Scientist: The target is a heavy-metal-associated domain-containing protein from Staphylococcus: METKVIFVAGLNTAKQAEALTKDLLNIIGVHQVHVDSHNSSIQVTFTTPANLNNIEKEIYDRGYTIIF

The starting binder is this nanobody, numbered sequentially along its chain: ELQLVESGGGLVQAGGSLTVSCAASGRTVSDFAMGWSRQAPGKERELVAGINGMDITYYADSVKGRFTISRDNAKNTLYLQMNSLKPEDTAMYYCAAGETRFRAPGTEENYTYWGQGTQVTVSG

A model of the two together, with the target as the first chain:
């Protein structure tokens, strides 16, 4: 089980945070998601089959730029 | 486990050209943001070029227009073509990888895997 924090550009509103939380929790293997629109950060806790590449793909596909 | 091995460094005269290579093993280079950093004696490490899995590139101002980063996914290899070399380009050149293909190529914090480096020396 891993916990990672991902920083993004374009994440500024609570509405975006709510939508992104829902979308990331749909990924098989993602167990917890905390999106902070004030800090533009996404904290995810996951196990296999989820990995950072498939989690970040979902973030990228929604139009966010991943900083680190 | 990702492993990165640089090669192609050497001695070159000012105004010359050189290509350094980074062979990756264990993982596929297309899964990462990839980059080149350099460190001269007594100086801090400097990110000079990056390319991510979306082919977005970064170049430091000090090398822009002279250096070209590229990736060959079939050979699992990263390249840095260096033209119009100056004595100030003398450094150990390190291949680096970020955690995913989506990371910004110009953000030094993204690079967590590192090679051992290859020496480039520019004389004259």
């Amino acid at each position: 089980m891993e916990t990672k924090v991902i920083f993004v550009a374009g994440l500024n509103t609570a509405k975006q945070a709510e939508a992104l939380t829902k979308d990331l929790l749909n990924i098989i293997g993602v167990h917890q998601v905390h999106v902070d629109s004030h800090n533009s950060s996404i904290q995810v806790t996951f196990t296999t089959p989820a990995n950072l590449n498939n989690i970040e793909k979902e973030i990228y596909d929604r139009g966010y730029t991943i900083i680190f | 486990e990702l492993q990165l091995v640089e090669s192609g460094g050497g001695l070159v005269q000012a105004g010359g050209s050189l290509t350094v290579s980074c062979a990756a093993s264990g993982r596929t280079v297309s899964d990462f943001a990839m980059g080149w950093s350099r460190q001269a004696p007594g100086k801090e490490r400097e990110l000079v070029a990056g390319i991510n899995g979306m082919d977005i590139t970064y170049y430091a101002d000090s090398v822009k227009g002279r250096f070209t980063i590229s990736r060959d996914n079939a050979k699992n290899t990263l390249y840095l073509q260096m033209n119009s070399l100056k004595p100030e380009d003398t450094a150990m050149y390190y291949c680096a990888a970020g955690e995913t293909r989506f990371r910004a190529p110009g953000t030094e914090e993204n690079y967590t895997y590192w090679g051992q480096g290859t020496q480039v020396t520019v004389s004259g």

Colleague: Every structure and every effect on binding here comes from computation rather than experiment.

Scientist: The first mutant swaps the binder's phenylalanine 102 to tryptophan. In the CDR3 loop, Phe102 rests against the target's Glu56, Lys57, Tyr60 and Ile66. True or false: predicted binding gets weaker.

Colleague: False; it is predicted to bind about as well, so Phe102 stays. Tryptophan hydrogen-bonds to the backbone and side chain of target Asn53 but leaves Ile66, which binder Arg103 picks up. The gains and losses may cancel.

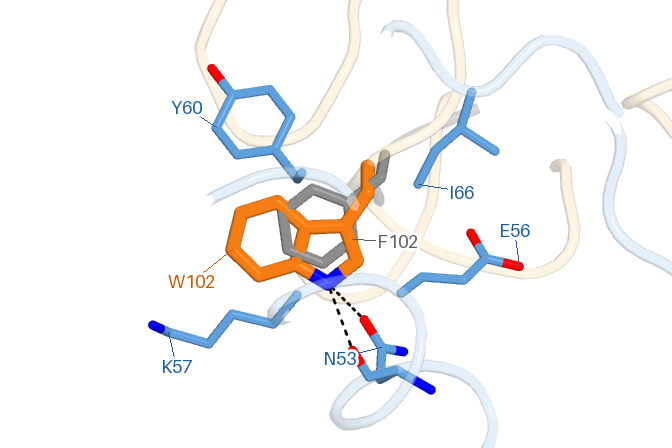
Phenylalanine 102 to tryptophan, with the old side chain gray, the new one orange, and target Asn53, Glu56, Lys57, Tyr60 and Ile66 blue. Each close-up shows one of several predicted models, with close polar atoms joined by dashes; only those that persist from model to model count as bonds in the text.

Scientist: Also in CDR3, Asn110 hydrogen-bonds to the backbone of target Ile67 and touches Phe68. Verdict on asparagine 110 to alanine?

Colleague: Beneficial for predicted binding, and this becomes the best design so far. Alanine gives up the hydrogen bond and only grazes those two strand residues. Perhaps fitting a larger side chain here costs more than the bond repays.

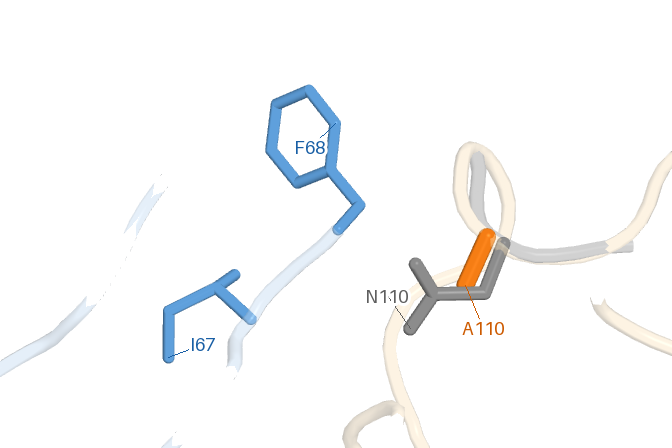
Asparagine 110 to alanine, beside target Ile67 and Phe68.

Scientist: Now phenylalanine 102 to tryptophan comes with threonine 107 to histidine. Phe102 has its original contacts, and CDR3's Thr107 lies against target Ile67 and Phe68. Is this mutant tighter or looser than the best design so far?

Colleague: Tighter, as modelled, and both swaps carry forward. Trp102 again bonds twice to target Asn53, and His107 keeps only Ile67. Binder Arg103 shifts its packing from target Glu56 to Ile66, while binder Asp31 loses a backbone hydrogen bond to target Asn53 and binder Glu99 loses a salt bridge to target Lys4. Tryptophan alone is neutral in the starting design, but histidine is never tried alone, so the credit belongs to the pair.

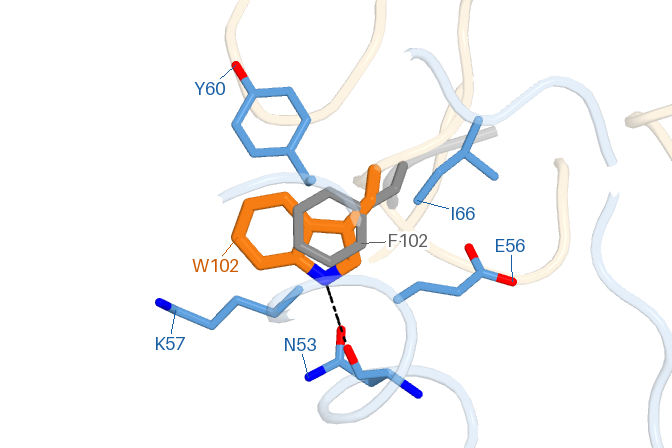
Phenylalanine 102 to tryptophan, among target Asn53, Glu56, Lys57, Tyr60 and Ile66.

Scientist: CDR3's Thr100 nestles against Leu52, Asn53 and Glu56 on the target's helix, hydrogen-bonding to that glutamate. Frankly, is threonine 100 to histidine bad news?

Colleague: Yes, predicted binding suffers badly. No reliable bound arrangement emerges, so there are no new contacts to describe. The ring is plausibly too large for the space threonine fills.

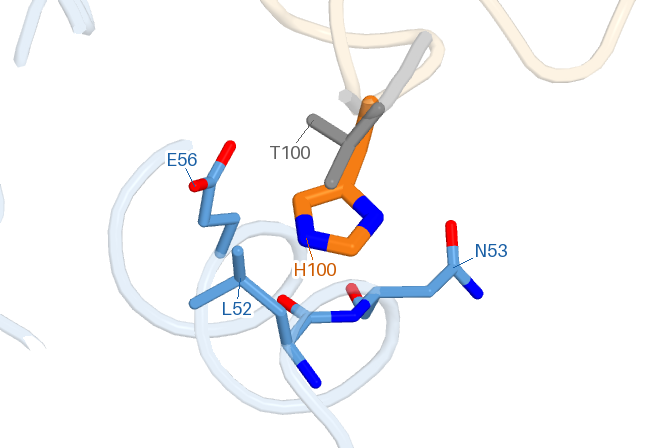
Threonine 100 to histidine, overlaid on the earlier design's pose beside target Leu52, Asn53 and Glu56.

Scientist: Binder Ala110 only brushes target Ile67 and Phe68. True or false: with alanine 110 to threonine, the binder falls behind the best design so far.

Colleague: True, it is expected to bind far less well. Threonine restores the hydrogen bond to the Ile67 backbone, and binder Arg103 regains its packing against target Glu56. Those gains don't explain the drop, though a branched side chain may be awkward so near the strand.

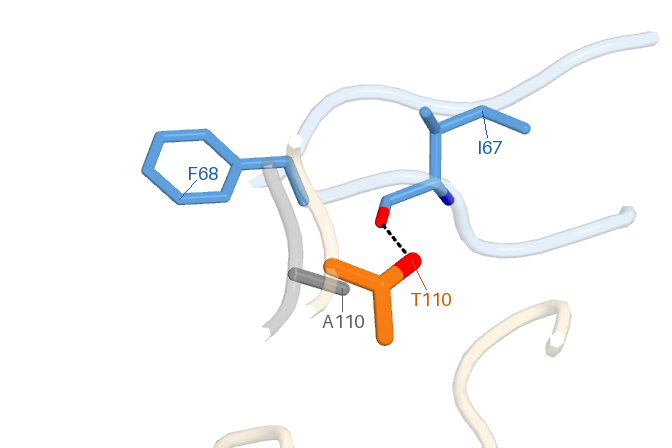
Alanine 110 to threonine, next to target Ile67 and Phe68.

Scientist: CDR3's Ala104 shares a backbone-to-backbone hydrogen bond with target Ile66. What's the verdict on alanine 104 to tyrosine?

Colleague: Detrimental, by the prediction. The backbone bond survives and the ring reaches target Thr65, but binder Arg103 comes away from target Ile66. Accommodating the ring may disturb the neighbouring loop residue.

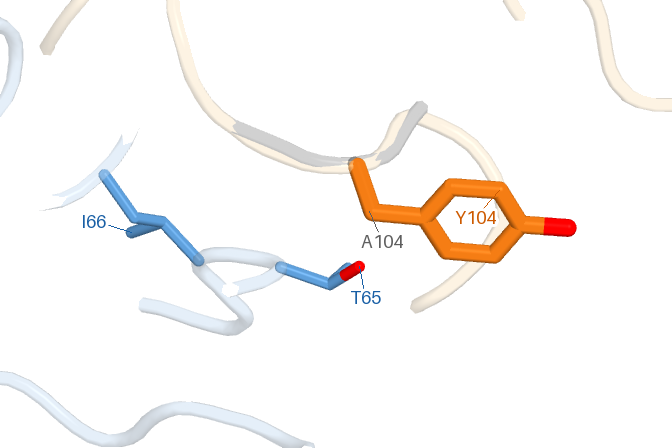
Alanine 104 to tyrosine, with target Thr65 and Ile66.

Scientist: Take methionine 54 to phenylalanine together with glutamate 99 to phenylalanine. Met54, in CDR2, leans on target Tyr60, and Glu99, in CDR3, on target Leu52. Tighter or looser?

Colleague: Much looser in the prediction, with no trustworthy placement of the binder. Either new ring could crowd the helix, and this mutant cannot separate their effects.

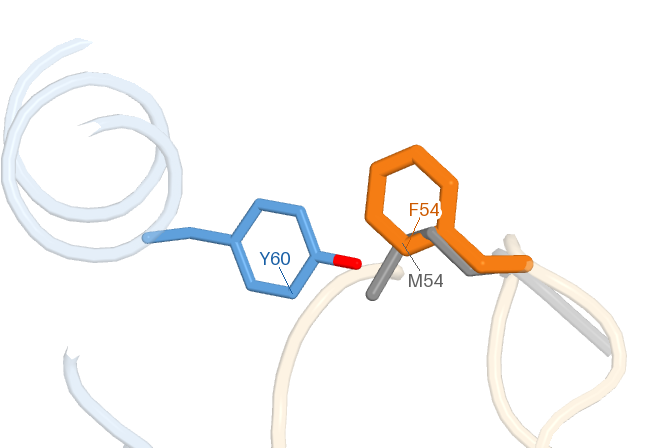
Methionine 54 to phenylalanine, superimposed on the earlier design's pose near target Tyr60.

Scientist: Binder Trp102 hydrogen-bonds to target Asn53 and covers Glu56, Lys57 and Tyr60. Honestly, does tryptophan 102 to tyrosine hurt?

Colleague: Yes, computed binding falls. Tyrosine keeps the packing but loses the Asn53 bonds, while binder Arg103 settles against target Glu56. Phenylalanine lacks those bonds too, yet matches tryptophan in the starting design, so tyrosine's hydroxyl or the changed loop around it may also matter.

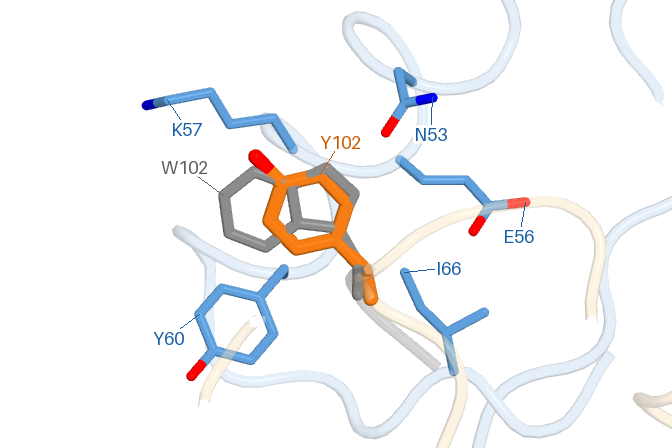
Tryptophan 102 to tyrosine, among target Asn53, Glu56, Lys57, Tyr60 and Ile66.

Scientist: Back to binder Thr100, tucked against the helix and bonded to target Glu56. True or false: threonine 100 to glycine weakens binding.

Colleague: True, and the predicted loss is large. The binder finds no dependable pose. Glycine removes both the hydroxyl and the packing surface, and may loosen the loop, so smallness alone seems insufficient.

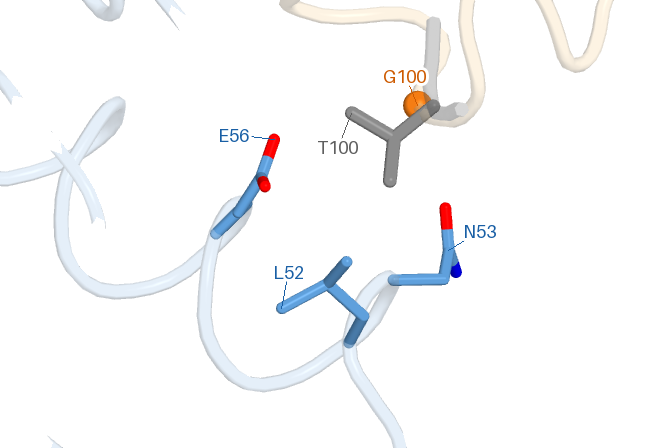
Threonine 100 to glycine, placed on the earlier design's pose with target Leu52, Asn53 and Glu56.

Scientist: And the verdict on threonine 100 to serine, starting from those same contacts?

Colleague: Neutral for predicted binding, so Thr100 stays. Serine keeps the packing and the hydrogen bond to target Glu56. Binder Asp31 and Arg101 gain backbone hydrogen bonds to target Asn53, while Trp102 loses its bond to that side chain. A small residue bearing a hydroxyl appears to be what counts.

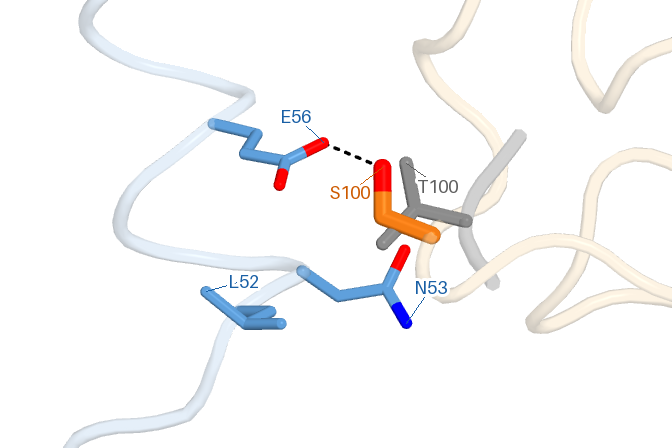
Threonine 100 to serine, against target Leu52, Asn53 and Glu56.

Scientist: CDR3's Arg101 makes only glancing contact with target Asn53 in the best design so far. Does arginine 101 to tyrosine give a tighter or a looser binder?

Colleague: Far looser, as computed, and no convincing complex forms. So faint a contact doesn't explain that; arginine may help maintain the loop's shape.

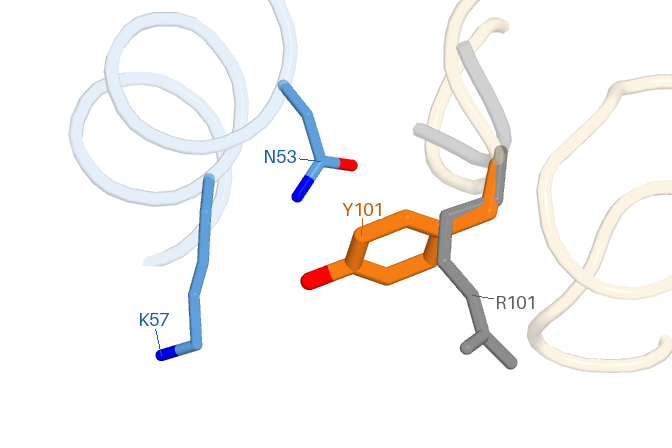
Arginine 101 to tyrosine, overlaid on the earlier design's pose near target Asn53 and Lys57.

Scientist: Binder Ala110 still just skims target Ile67 and Phe68. Plainly, is alanine 110 to phenylalanine bad news?

Colleague: Yes, modelled binding drops sharply, and the binder's position becomes uncertain. A ring could suit those hydrophobic neighbours chemically, but there is probably no room for one.

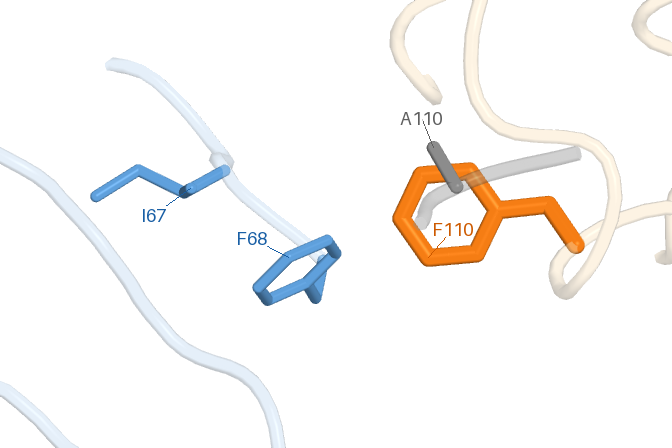
Alanine 110 to phenylalanine, beside target Ile67 and Phe68.

Scientist: From that same light contact, true or false: alanine 110 to tyrosine binds less well than the best design so far.

Colleague: True, far less well by the prediction, again without a credible pose. Adding a hydroxyl doesn't rescue the ring, which fits a limit on size.

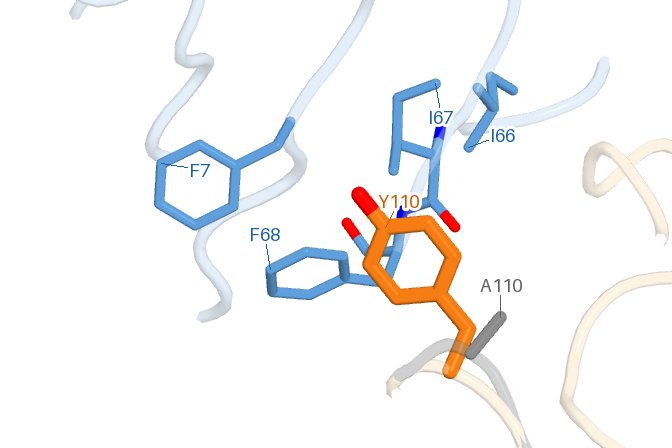
Alanine 110 to tyrosine, set on the earlier design's pose with target Phe7, Ile66, Ile67 and Phe68.

Scientist: Next door in CDR3, Glu109 lies against target Phe68. Verdict on glutamate 109 to valine?

Colleague: Beneficial in the prediction, and Val109 joins the best design so far. Valine touches the same Phe68, so the likely difference is chemistry: a compact hydrophobic side chain suits an aromatic ring better than a charged one that prefers water.

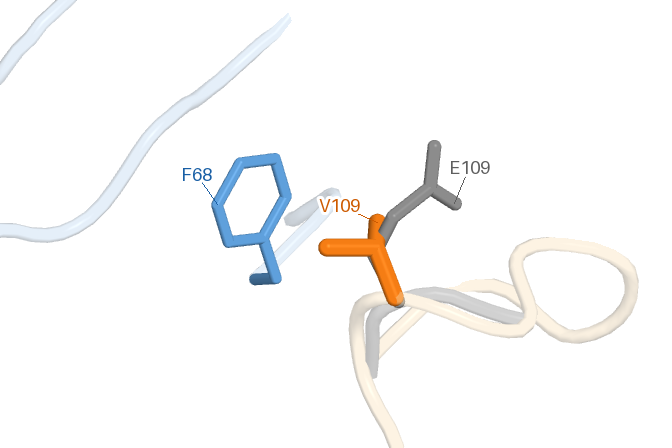
Glutamate 109 to valine, against target Phe68.

Scientist: Now methionine 54 to phenylalanine on its own, where the binder's methionine meets target Tyr60. Tighter or looser?

Colleague: Predicted to be much looser, with no well-defined complex. This swap is therefore damaging without any change at binder position 99. Flexible methionine may mould itself to Tyr60 in a way a rigid ring cannot.

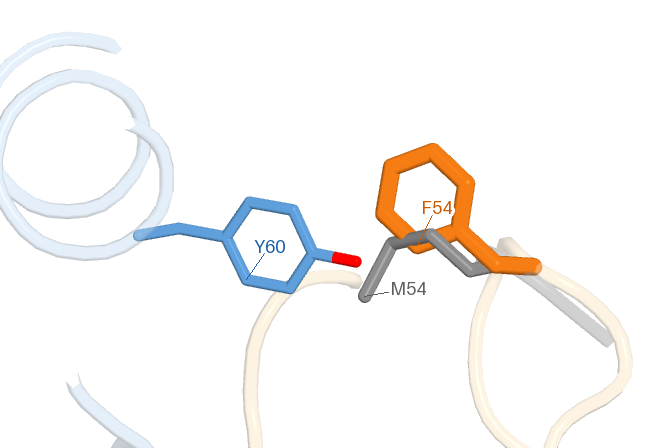
Methionine 54 to phenylalanine, beside target Tyr60.

Scientist: Consider tryptophan 102 to isoleucine plus alanine 110 to methionine. Binder Trp102 now spans target Asn53, Glu56, Lys57 and Tyr60, bonding to Asn53, and Ala110 sits against target Phe68. Straight answer: is the pair bad news?

Colleague: Yes, expected binding suffers heavily, and no pose can be trusted. Isoleucine removes a broad aromatic surface, and methionine adds length where space seems short. Either or both could be responsible.

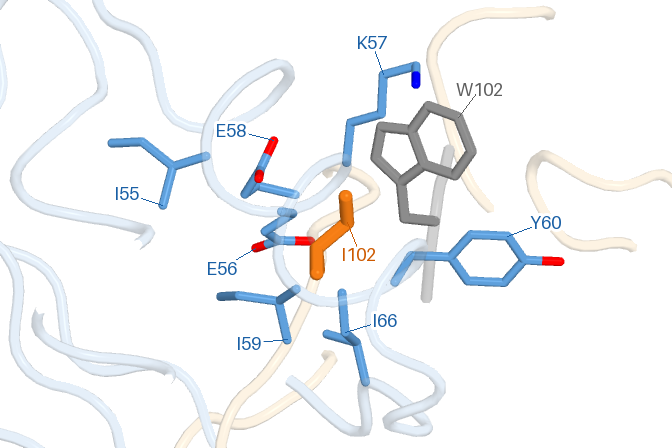
Tryptophan 102 to isoleucine, overlaid on the earlier design's pose with target Ile55 through Tyr60 and Ile66.

Scientist: The binder's Ile56, in CDR2, has no consistent contact with the target. True or false: isoleucine 56 to glutamate leaves it binding less well.

Colleague: False; it is now predicted to bind better, and the swap is kept. The binder's new Glu56, distinct from the target's Glu56, hydrogen-bonds to target Tyr60. A carboxylate is a good acceptor for a tyrosine hydroxyl, which probably accounts for the gain.

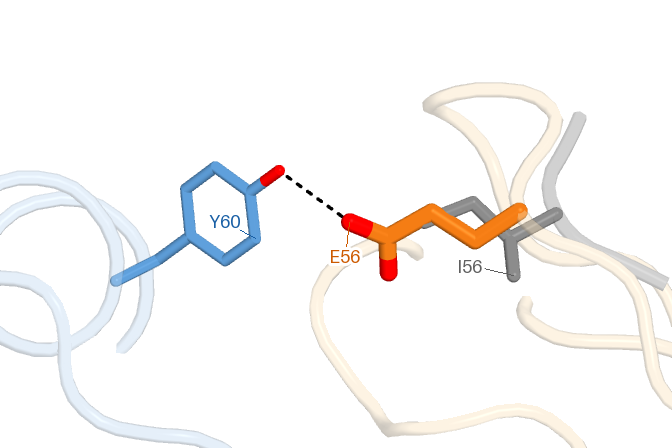
Isoleucine 56 to glutamate on the binder, near target Tyr60.

Scientist: Binder Thr100 now touches target Leu52 and Glu56, still hydrogen-bonding to the latter. Verdict on threonine 100 to lysine?

Colleague: Strongly detrimental, as modelled, with no settled binding geometry. Lysine could in principle pair with the target's glutamate, but it is probably too long for this spot.

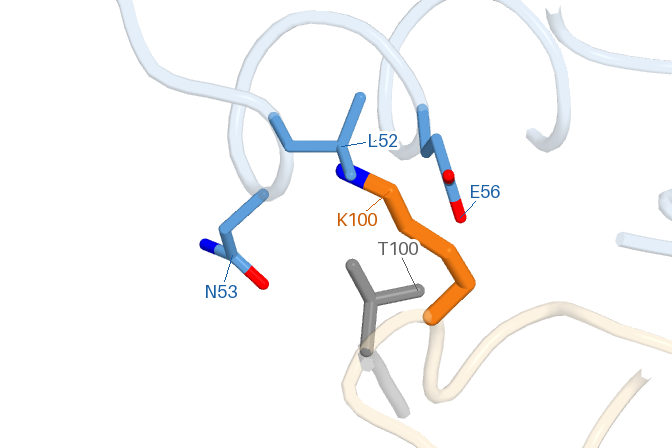
Threonine 100 to lysine, superimposed on the earlier design's pose beside target Leu52, Asn53 and Glu56.

Scientist: Binder Met54 still rests on target Tyr60. Is methionine 54 to tyrosine tighter or looser than the best design so far?

Colleague: Far looser, the prediction says. The ring still contacts target Tyr60, and binder Thr100 regains target Asn53, but binder Glu56 loses its hydrogen bond to Tyr60. That loss may contribute, although phenylalanine fares badly even before the bond exists, suggesting that rings fit poorly here.

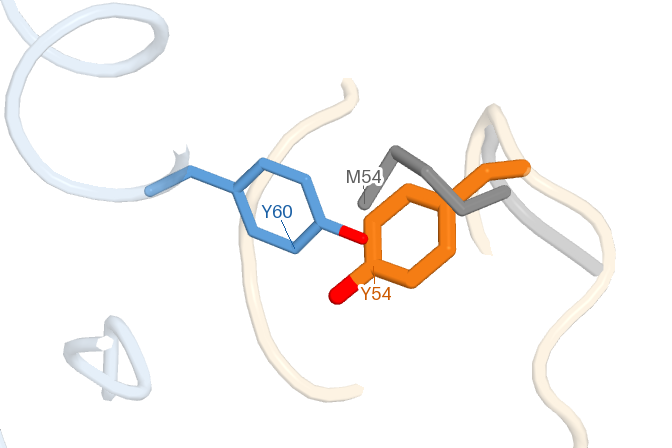
Methionine 54 to tyrosine, next to target Tyr60.

Scientist: Which design ranks highest overall?

Colleague: The one combining isoleucine 56 to glutamate, phenylalanine 102 to tryptophan, threonine 107 to histidine, glutamate 109 to valine and asparagine 110 to alanine. It is predicted to bind far better than the start, with a confidently modelled interface.

Its sequence is: ELQLVESGGGLVQAGGSLTVSCAASGRTVSDFAMGWSRQAPGKERELVAGINGMDETYYADSVKGRFTISRDNAKNTLYLQMNSLKPEDTAMYYCAAGETRWRAPGHEVAYTYWGQGTQVTVSG

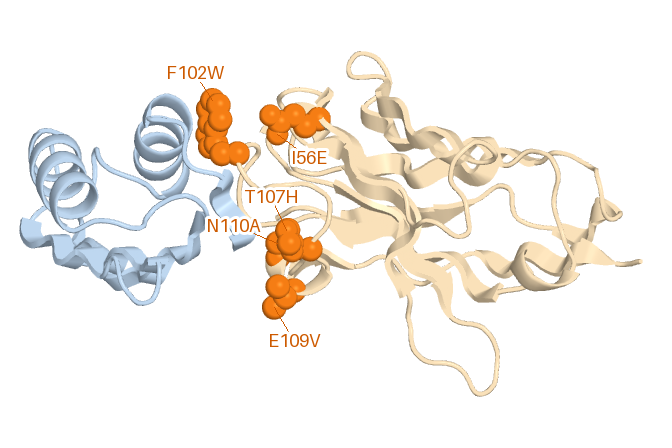
The whole final complex, with the target pale blue, the binder pale orange and the side chains that differ from the start as orange spheres.

Scientist: So what does this target want from a binder?

Colleague: Against the target's helix, the predictions favor a small hydroxyl-bearing residue at binder position 100, threonine or serine, to bond with target Glu56. They favor a broad aromatic at 102, where tryptophan beats tyrosine and, in the starting design, ties with phenylalanine. Around target Tyr60, they favor flexible methionine at binder position 54 and a hydrogen-bond acceptor, glutamate, at 56.

Along the target's strand, binder Ala104 pairs its backbone with target Ile66, and binder Arg103 lies across Ile66 and Phe68 while forming a salt bridge to target Glu56. Binder His107, favored together with Trp102, covers target Ile67. Beside target Phe68, the preference is for compact nonpolar residues, valine at 109 and alanine at 110.

The predictions argue against aromatic rings at binder positions 54 and 110, tyrosine at 101 or 104, and glycine, histidine or lysine at 100. They also put fit ahead of an extra hydrogen bond: at 110, alanine outranks both asparagine and threonine, though each of those bonds to the target's backbone.